# Minibinder edits against a bacterial cupin domain protein

The target is a bacterial (S)-ureidoglycine aminohydrolase cupin domain-containing protein, possibly just one domain of it.

Target sequence: MPSPQPSPLLGHGRSSTEVAATGSPVQARKNMTLLKTIDTHPSFAPHRSGPLPERLVSGDPAFMTWPQDIARGEMIHTGVWEATPGETRSVKGETFEFCHILAGLVELTPEGGEPVLYGAGDSFVMKPGFVGVWKTIETVRKIYVIVK

Starting binder sequence: NEKRREMARWGRRKLARYRELFRRSERGEDADEEMAEVAEQLEGYLREQLAELQAAGRPEDAELIQLAQNGLNMLARGDPSDVVIALEFLAQ

In silico complex, binder last:
């Protein structure tokens, strides 16, 4: 009996989007798939930004965002993000954010709580209602998944 | 920069339409042909803008050249969400 886990089973005629074999933007839409690879070192240039002034706690951090996927009517955003050293307030409101740290070092301090250190290979979530301080100690790169 | 504002206006118009089509497609509605048309228009627009900017050769256009190249690189990934993202960058 096949397990419920997802796997690439050879020889099975799983339904998929018909795909035209070309690289044009027209064919890109026709190549739509339900499996997408996240590129942790994208070749395209990031969106560069900084913290909102009211969120800056210390330093002069710079942010770089490589958005890579949008799903569920723009409720789910997946991509790669980098920040240089500095401290900012993190206020999630109604959003959920999963983070997987690819490189660097960050310290998260929940409001009223104790600091937690995260480095390469670590993962965490900031659930709706989270308020705290994000302190980038060494330039950090992460995969994020944000659910609005 | 007036050129940047022109490109952003073009991007915002296409982004609004493409987001609607993408949502319809996610719900299983047939939007494939019109989505392909918008993606093709975006590719043609970016190639045209890139060619104009490169021919002009002005140093102040470096960021616009990178914007156009970035959009073409995203389109090459072959996913409708990459079209949305490319349009979002352009529309800014």
């Amino acid at each position: 009996m096949p397990s419920p886990q997802p796997s690439p089973l050879l020889g099975h005629g799983r339904s998929s989007t018909e795909v035209a074999a070309t690289g044009s933007p027209v064919q890109a839409r026709k190549n739509m798939t339900l499996l997408k690879t996240i590129d942790t070192h994208p070749s395209f240039a990031p969106h560069r930004s900084g913290p909102l002034p009211e969120r800056l706690v210390s330093g002069d951090p710079a942010f770089m965002t490589w958005p890579q996927d949008i799903a569920r009517g723009e409720m789910i955003h997946t991509g790669v993000w980098e920040a240089t050293p500095g401290e900012t307030r993190s206020v999630k409101g109604e959003t959920f954010e999963f983070c997987h740290i690819l490189a660097g070092l960050v310290e998260l301090t929940p409001e009223g709580g104790e600091p937690v250190l995260y480095g390469a290979g670590d993962s965490f979530v900031m659930k709706p209602g989270f308020v705290g301080v994000w302190k980038t100690i060494e330039t950090v790169r992460k995969i994020y998944v944000i659910v609005k | 920069n007036e050129k940047r504002r022109e490109m952003a206006r073009w991007g915002r118009r296409k982004l609004a339409r493409y987001r609607e089509l993408f949502r319809r497609s996610e719900r299983g509605e047939d939007a494939d042909e019109e989505m392909a048309e918008v993606a093709e228009q975006l590719e043609g627009y970016l190639r045209e803008q890139l060619a104009e900017l490169q021919a002009a050769g002005r140093p102040e256009d470096a960021e616009l050249i990178q914007l156009a190249q970035n959009g073409l690189n995203m389109l090459a990934r072959g996913d409708p969400s990459d079209v949305v993202i490319a349009l979002e960058f352009l529309a800014q």

Every structure and binding outcome here is a computed prediction rather than a measurement.

## Glutamine in place of Arg23, tyrosine in place of Ser25, isoleucine in place of Asn70

The binder's Arg23 forms a salt bridge with target Glu74, while Ser25 has no steady contact. Binder Asn70 rests against target Phe44 and Ala45, hydrogen-bonding to the latter's backbone. Do these edits impair binding?

Result: Yes, predicted binding is impaired. The mutant has no reliable placement on the target. Losing two polar links may explain this, but no edit can be singled out.

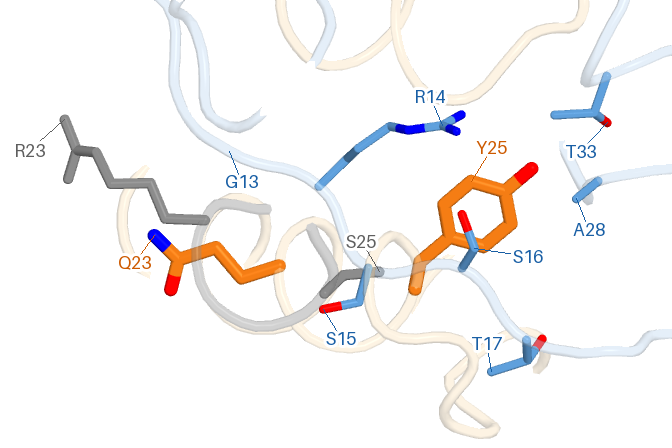
Tyrosine in place of Ser25 and glutamine in place of Arg23 (old gray, new orange), with target residues including Arg14, Ser15 and Thr33 in blue. These views use one predicted model apiece and draw its polar contacts as dashes; only those that persist from model to model count as bonds in the text.

## Aspartate in place of Glu33

Glu33, in the binder's second helix, has no lasting target contact. Suppose a colleague expects this mutant to bind more poorly than the parent sequence, the best design so far. Do you agree?

Result: No, predicted binding is comparable, and the parent sequence stays. The binder shifts, but aspartate, which keeps the charge, also finds no steady partner.

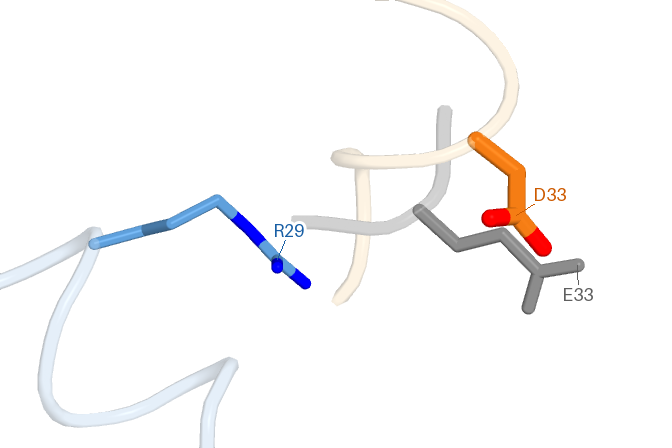
Aspartate in place of Glu33, with target Arg29.

## Arginine in place of Met35

Binder Met35, in the same helix, also lacks a steady target contact. What's the binding verdict on arginine?

Result: Unfavorable, with weaker predicted binding and no dependable docking. Target contacts don't explain it; perhaps the charge disturbs the binder's own packing.

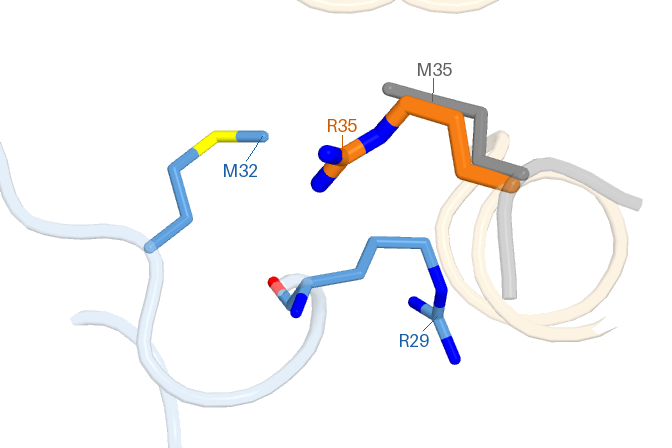
Arginine in place of Met35, overlaid on the parent's pose, with target Arg29 and Met32.

## Valine in place of Phe22, serine in place of Glu26, alanine in place of Met35

Binder Phe22 leans on target Ile70. Binder Glu26 meets target Ala71 and Arg72 and hydrogen-bonds to the backbone of Arg72 and Gly73. Binder Met35 has no regular target partner. Is this mutant worse than the parent sequence?

Result: Yes, it is predicted to be far worse. Its placement is uncertain. All three side chains shrink, so lost reach and lost packing may both contribute.

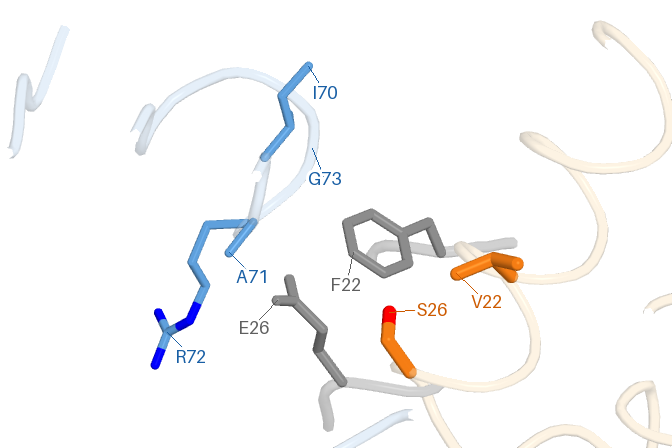
Serine in place of Glu26 and valine in place of Phe22, with target Ile70 through Gly73.

## Leucine in place of Phe89

Phe89, in the binder's fourth helix, lies against target Pro46, His47 and Pro67. Would you expect leucine to be an improvement?

Result: No, a predicted step backward. No convincing complex forms. A flat aromatic ring probably fits the proline and histidine rings better than branched leucine does.

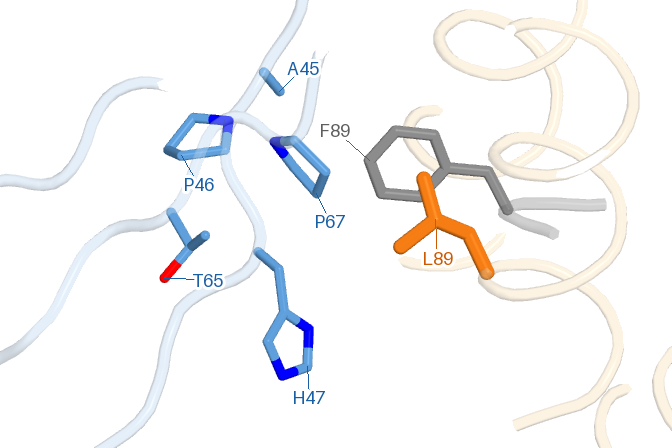
Leucine in place of Phe89, with target Pro46, His47 and Pro67.

## Valine in place of Ile85

Binder Ile85 nestles against target Pro67, Gln68 and Ile70. Say we put valine there: gain, loss or no real change?

Result: A large predicted loss, with no trustworthy binding mode. Valine is only one carbon smaller, which suggests that this spot needs filling closely.

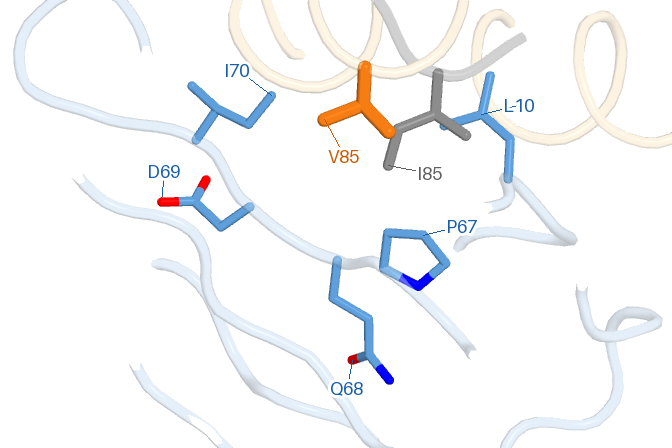
Valine in place of Ile85, with target Pro67, Gln68 and Ile70.

## Leucine in place of Gly78

Gly78 sits in the loop before the binder's fourth helix, without steady target contact. Is binding impaired by leucine?

Result: Yes, modelled binding is impaired, and the mutant cannot be placed reliably. No lost glycine contact explains this, but the turn may need backbone angles that glycine adopts most easily.

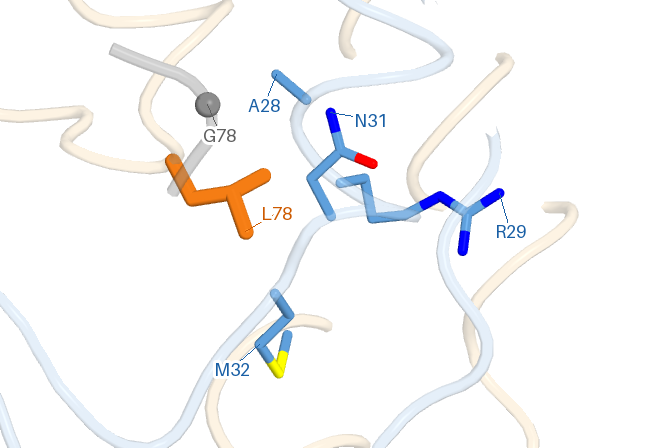
Leucine in place of Gly78, overlaid on the parent's pose, with target Arg29, Asn31 and Met32.

## Glutamine in place of Gly78

The same binder glycine, with no firm target partner, now gives way to a polar residue. Is a colleague right to expect poorer binding than the parent sequence?

Result: Yes, predicted binding is far poorer. Docking is again uncertain. Polar and nonpolar replacements both suffer, suggesting a need for glycine's flexibility or small size.

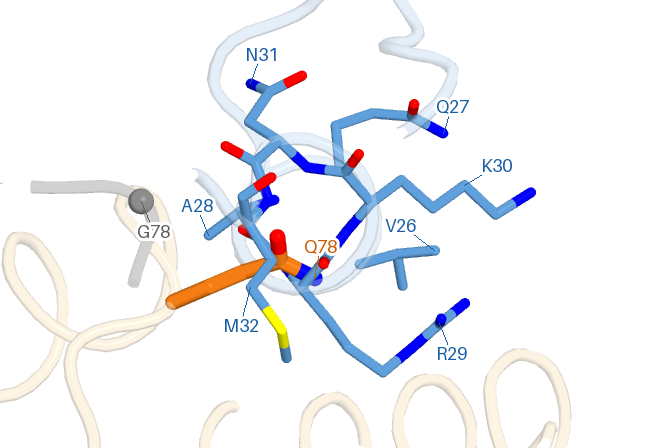
Glutamine in place of Gly78, overlaid on the parent's pose, with target Val26 through Met32.

## Aspartate in place of Glu26, tyrosine in place of Asn70, leucine in place of Ile85

Binder Glu26 hydrogen-bonds to the target backbone at Arg72 and Gly73, as binder Asn70 does at Ala45. Binder Ile85 contacts target Pro67, Gln68 and Ile70. What's the verdict?

Result: Unfavorable, with weaker computed binding and no settled arrangement. Altered reach or shape could spoil any of these contacts; the edits' effects cannot be separated.

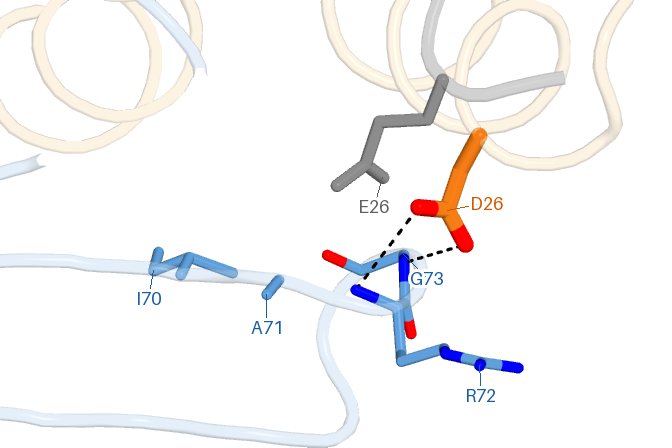
Aspartate in place of Glu26, with target Ile70 through Gly73.

## Tryptophan in place of Ser81

Binder Ser81 hydrogen-bonds to target Lys36 and Asp69 and fits against Asp69 and Ile70. Is the mutant worse than the parent sequence?

Result: Yes, much worse in the prediction. No credible pose emerges. Tryptophan likely crowds a tight polar site while removing serine's hydroxyl.

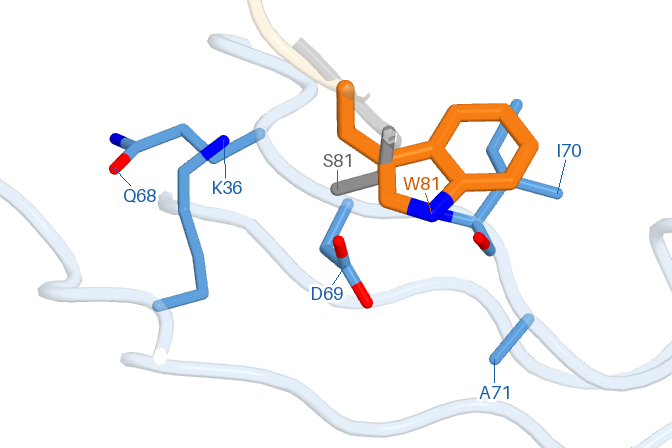
Tryptophan in place of Ser81, with target Lys36, Asp69 and Ile70.

## Isoleucine in place of Glu88

Binder Glu88, in the fourth helix, only grazes target Ile70. Would you call isoleucine an improvement on the parent sequence?

Result: Yes, a predicted improvement, and the edit is carried forward. Ile88 just brushes target Ile70 and Glu74, so the benefit may come from removing a negative charge near Glu74.

The binder also shifts. Its Phe22 and Glu26 reach target Met32, and its Asp79 hydrogen-bonds to the backbone of target Thr33. Binder Arg77 loses its bond to target Thr37, and some packing against target Lys36 and Asp69 disappears.

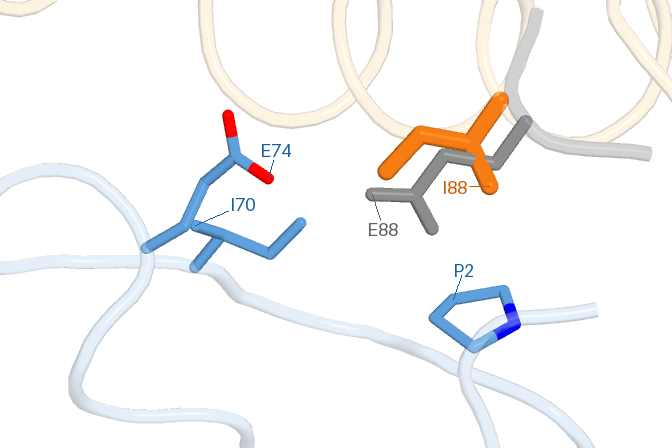
Isoleucine in place of Glu88, with target Ile70 and Glu74.

## Leucine in place of Val84

Binder Val84, one helical turn away, rests on target Ile70. Say we lengthen it to leucine: gain, loss or no real change?

Result: A large predicted gain, and this mutant becomes the parent sequence. Leu84 contacts both Ile70 and Glu74 of the target, so its extra reach probably fills unused space. Elsewhere, binder Asn73 meets target Phe44, while binder Asn70 loses its hydrogen bond to target Ala45.

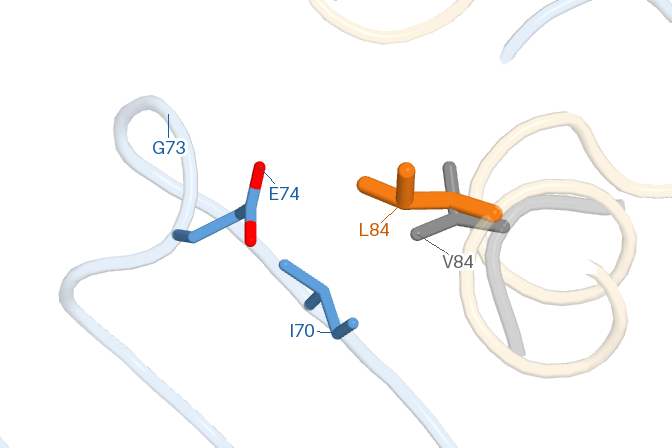
Leucine in place of Val84, with target Ile70, Gly73 and Glu74.

## Leucine in place of Phe22, valine in place of Met74, phenylalanine in place of Leu84

The binder's Phe22 now touches target Met32, its Met74 target Phe44, and its Leu84 target Ile70 and Glu74. Do these edits impair binding?

Result: Yes, predicted binding is severely impaired, with no clear bound position. All three residues stay hydrophobic, so shape is the likely problem, though any of the edits could be responsible.

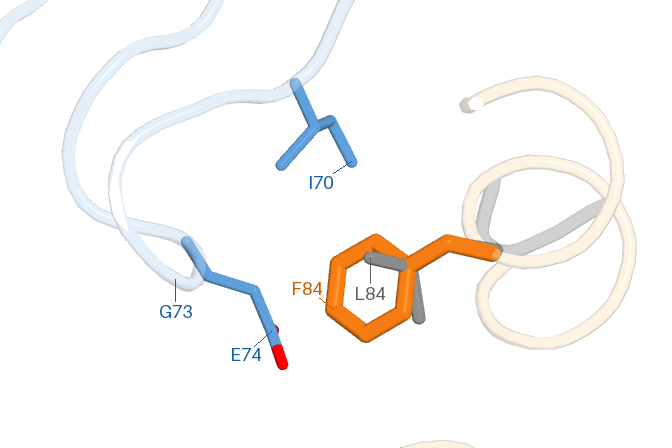
Phenylalanine in place of Leu84, overlaid on the parent's pose, with target Ile70, Gly73 and Glu74.

## Glutamate in place of Arg23, valine in place of Asn73, valine in place of Phe89

The binder's Arg23 pairs with target Glu74, its Asn73 contacts target Phe44, and its Phe89 lies on target His47 and Pro67. What's the verdict?

Result: Unfavorable, with weaker predicted binding. In a shifted pose, binder Glu23 only skims target Gly73, binder Val73 hardly reaches target Phe44, and binder Val89 has no steady partner. Binder Leu84 also leaves target Glu74. Together, these losses seem to outweigh renewed contacts from binder Gln66 and Asn70 to target Ala45.

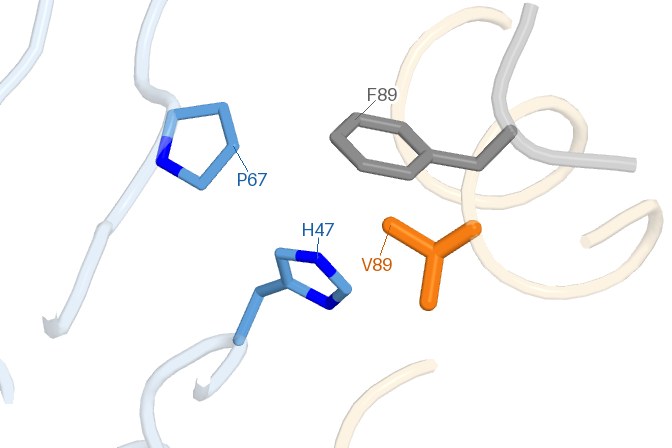
Valine in place of Phe89, with target His47 and Pro67.

## Aspartate in place of Glu43, isoleucine in place of Ala68, tyrosine in place of Met74

Binder Glu43 and Ala68 make no lasting target contact, while binder Met74, in the third helix, sits against target Phe44. Is this mutant worse than the parent sequence?

Result: No, it is predicted to be better, and all three edits are kept. Binder Tyr74 contacts target Phe44 and Pro67 and hydrogen-bonds to the Pro67 backbone. Binder Asp43 grazes target Pro25, while binder Ile68 finds no steady partner. As the binder shifts, its Asn70 regains the bond to target Ala45 and its Ile85 loses contact with target Asp69. Tyrosine's ring and hydroxyl offer a plausible explanation, but that edit is not tested alone.

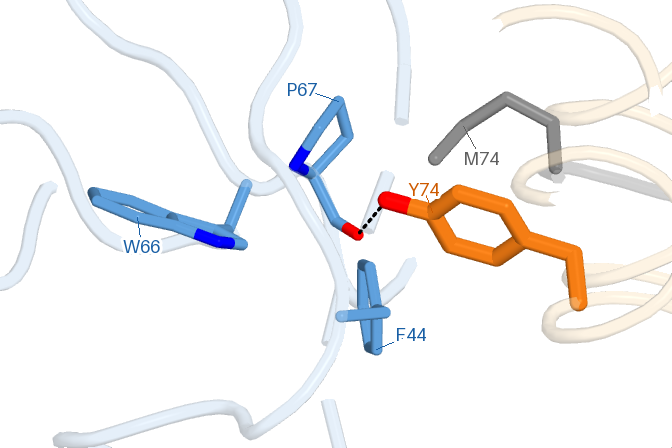
Tyrosine in place of Met74, with target Phe44, Trp66 and Pro67.

## Glutamate in place of Ile85

Binder Ile85 still sits against target Pro67, Gln68 and Ile70. Would you expect glutamate to improve on it?

Result: No, a large predicted step backward. The mutant docks unreliably. As with valine, the close hydrophobic fit is probably lost, here with the added cost of burying a charge.

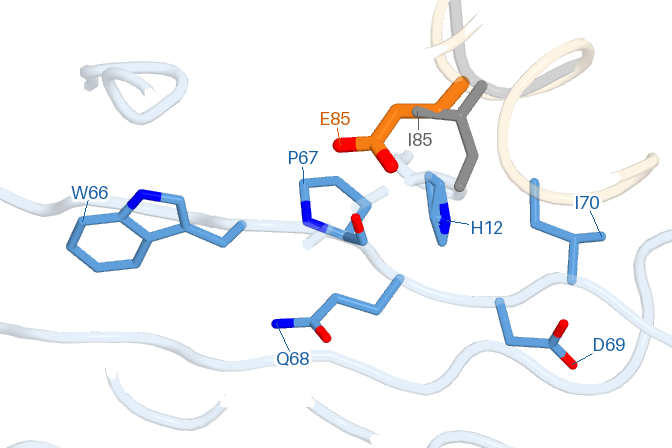
Glutamate in place of Ile85, overlaid on the parent's pose, with target Trp66 through Ile70.

## Glutamate in place of Asp43

Binder Asp43 lightly touches target Pro25. A colleague thinks that restoring glutamate weakens binding. What is your opinion?

Result: Predicted binding is comparable, and the parent sequence keeps aspartate. The pose moves and Glu43 holds no steady contact. The earlier gain therefore probably comes from the binder's Ile68, Tyr74 or both.

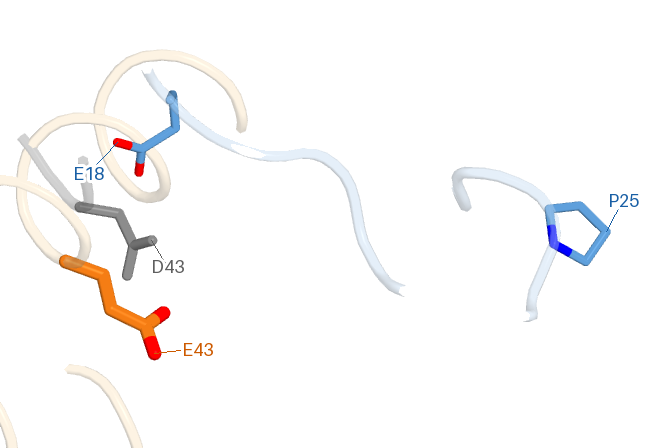
Glutamate in place of Asp43, with target Glu18 and Pro25.

## The design and its interface

The best design overall carries aspartate in place of Glu43, isoleucine in place of Ala68, tyrosine in place of Met74, leucine in place of Val84 and isoleucine in place of Glu88. It is predicted to bind far better than the start, with a confidently modelled interface.

Final sequence: NEKRREMARWGRRKLARYRELFRRSERGEDADEEMAEVAEQLDGYLREQLAELQAAGRPEDAELIQLIQNGLNYLARGDPSDVLIALIFLAQ

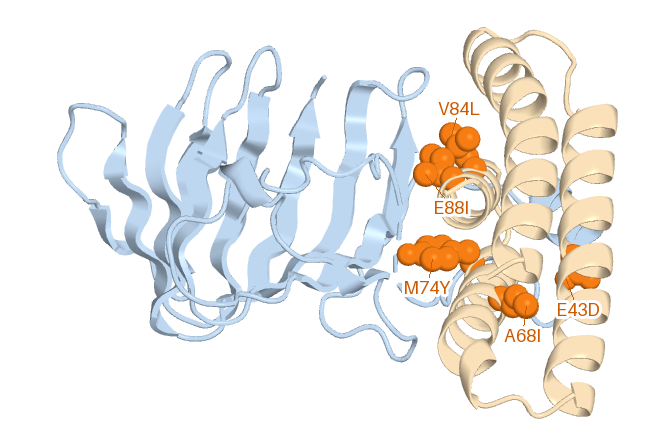
The whole final complex, with the target pale blue, the binder pale orange and side chains that differ from the start as orange spheres.

What does this target want from a binder? The predictions favor closely fitted hydrophobic residues on the binder's fourth helix: leucine at 84 against target Ile70 and Glu74, isoleucine at 85 against target Pro67, Gln68 and Ile70, and phenylalanine at 89 against target His47 and Pro67. They also prefer isoleucine to glutamate at binder position 88. Tyrosine at binder position 74, favored alongside isoleucine at 68, spans target Phe44 and Pro67.

Polar contacts surround this patch in the model, although most are not tested singly. Binder Arg19 pairs with target Glu74, and binder Asp79 and Asp82 with target Lys36. Binder Ser81 hydrogen-bonds to target Asp69, and binder Glu26 and Asn70 to the target's backbone.

In the binder, the predictions argue against shrinking or charging Ile85, removing the ring of Phe89, putting great bulk at Ser81, replacing Gly78 or placing arginine at Met35. Those last two cases suggest that residues without steady target contacts can still matter, perhaps by holding the binder in shape.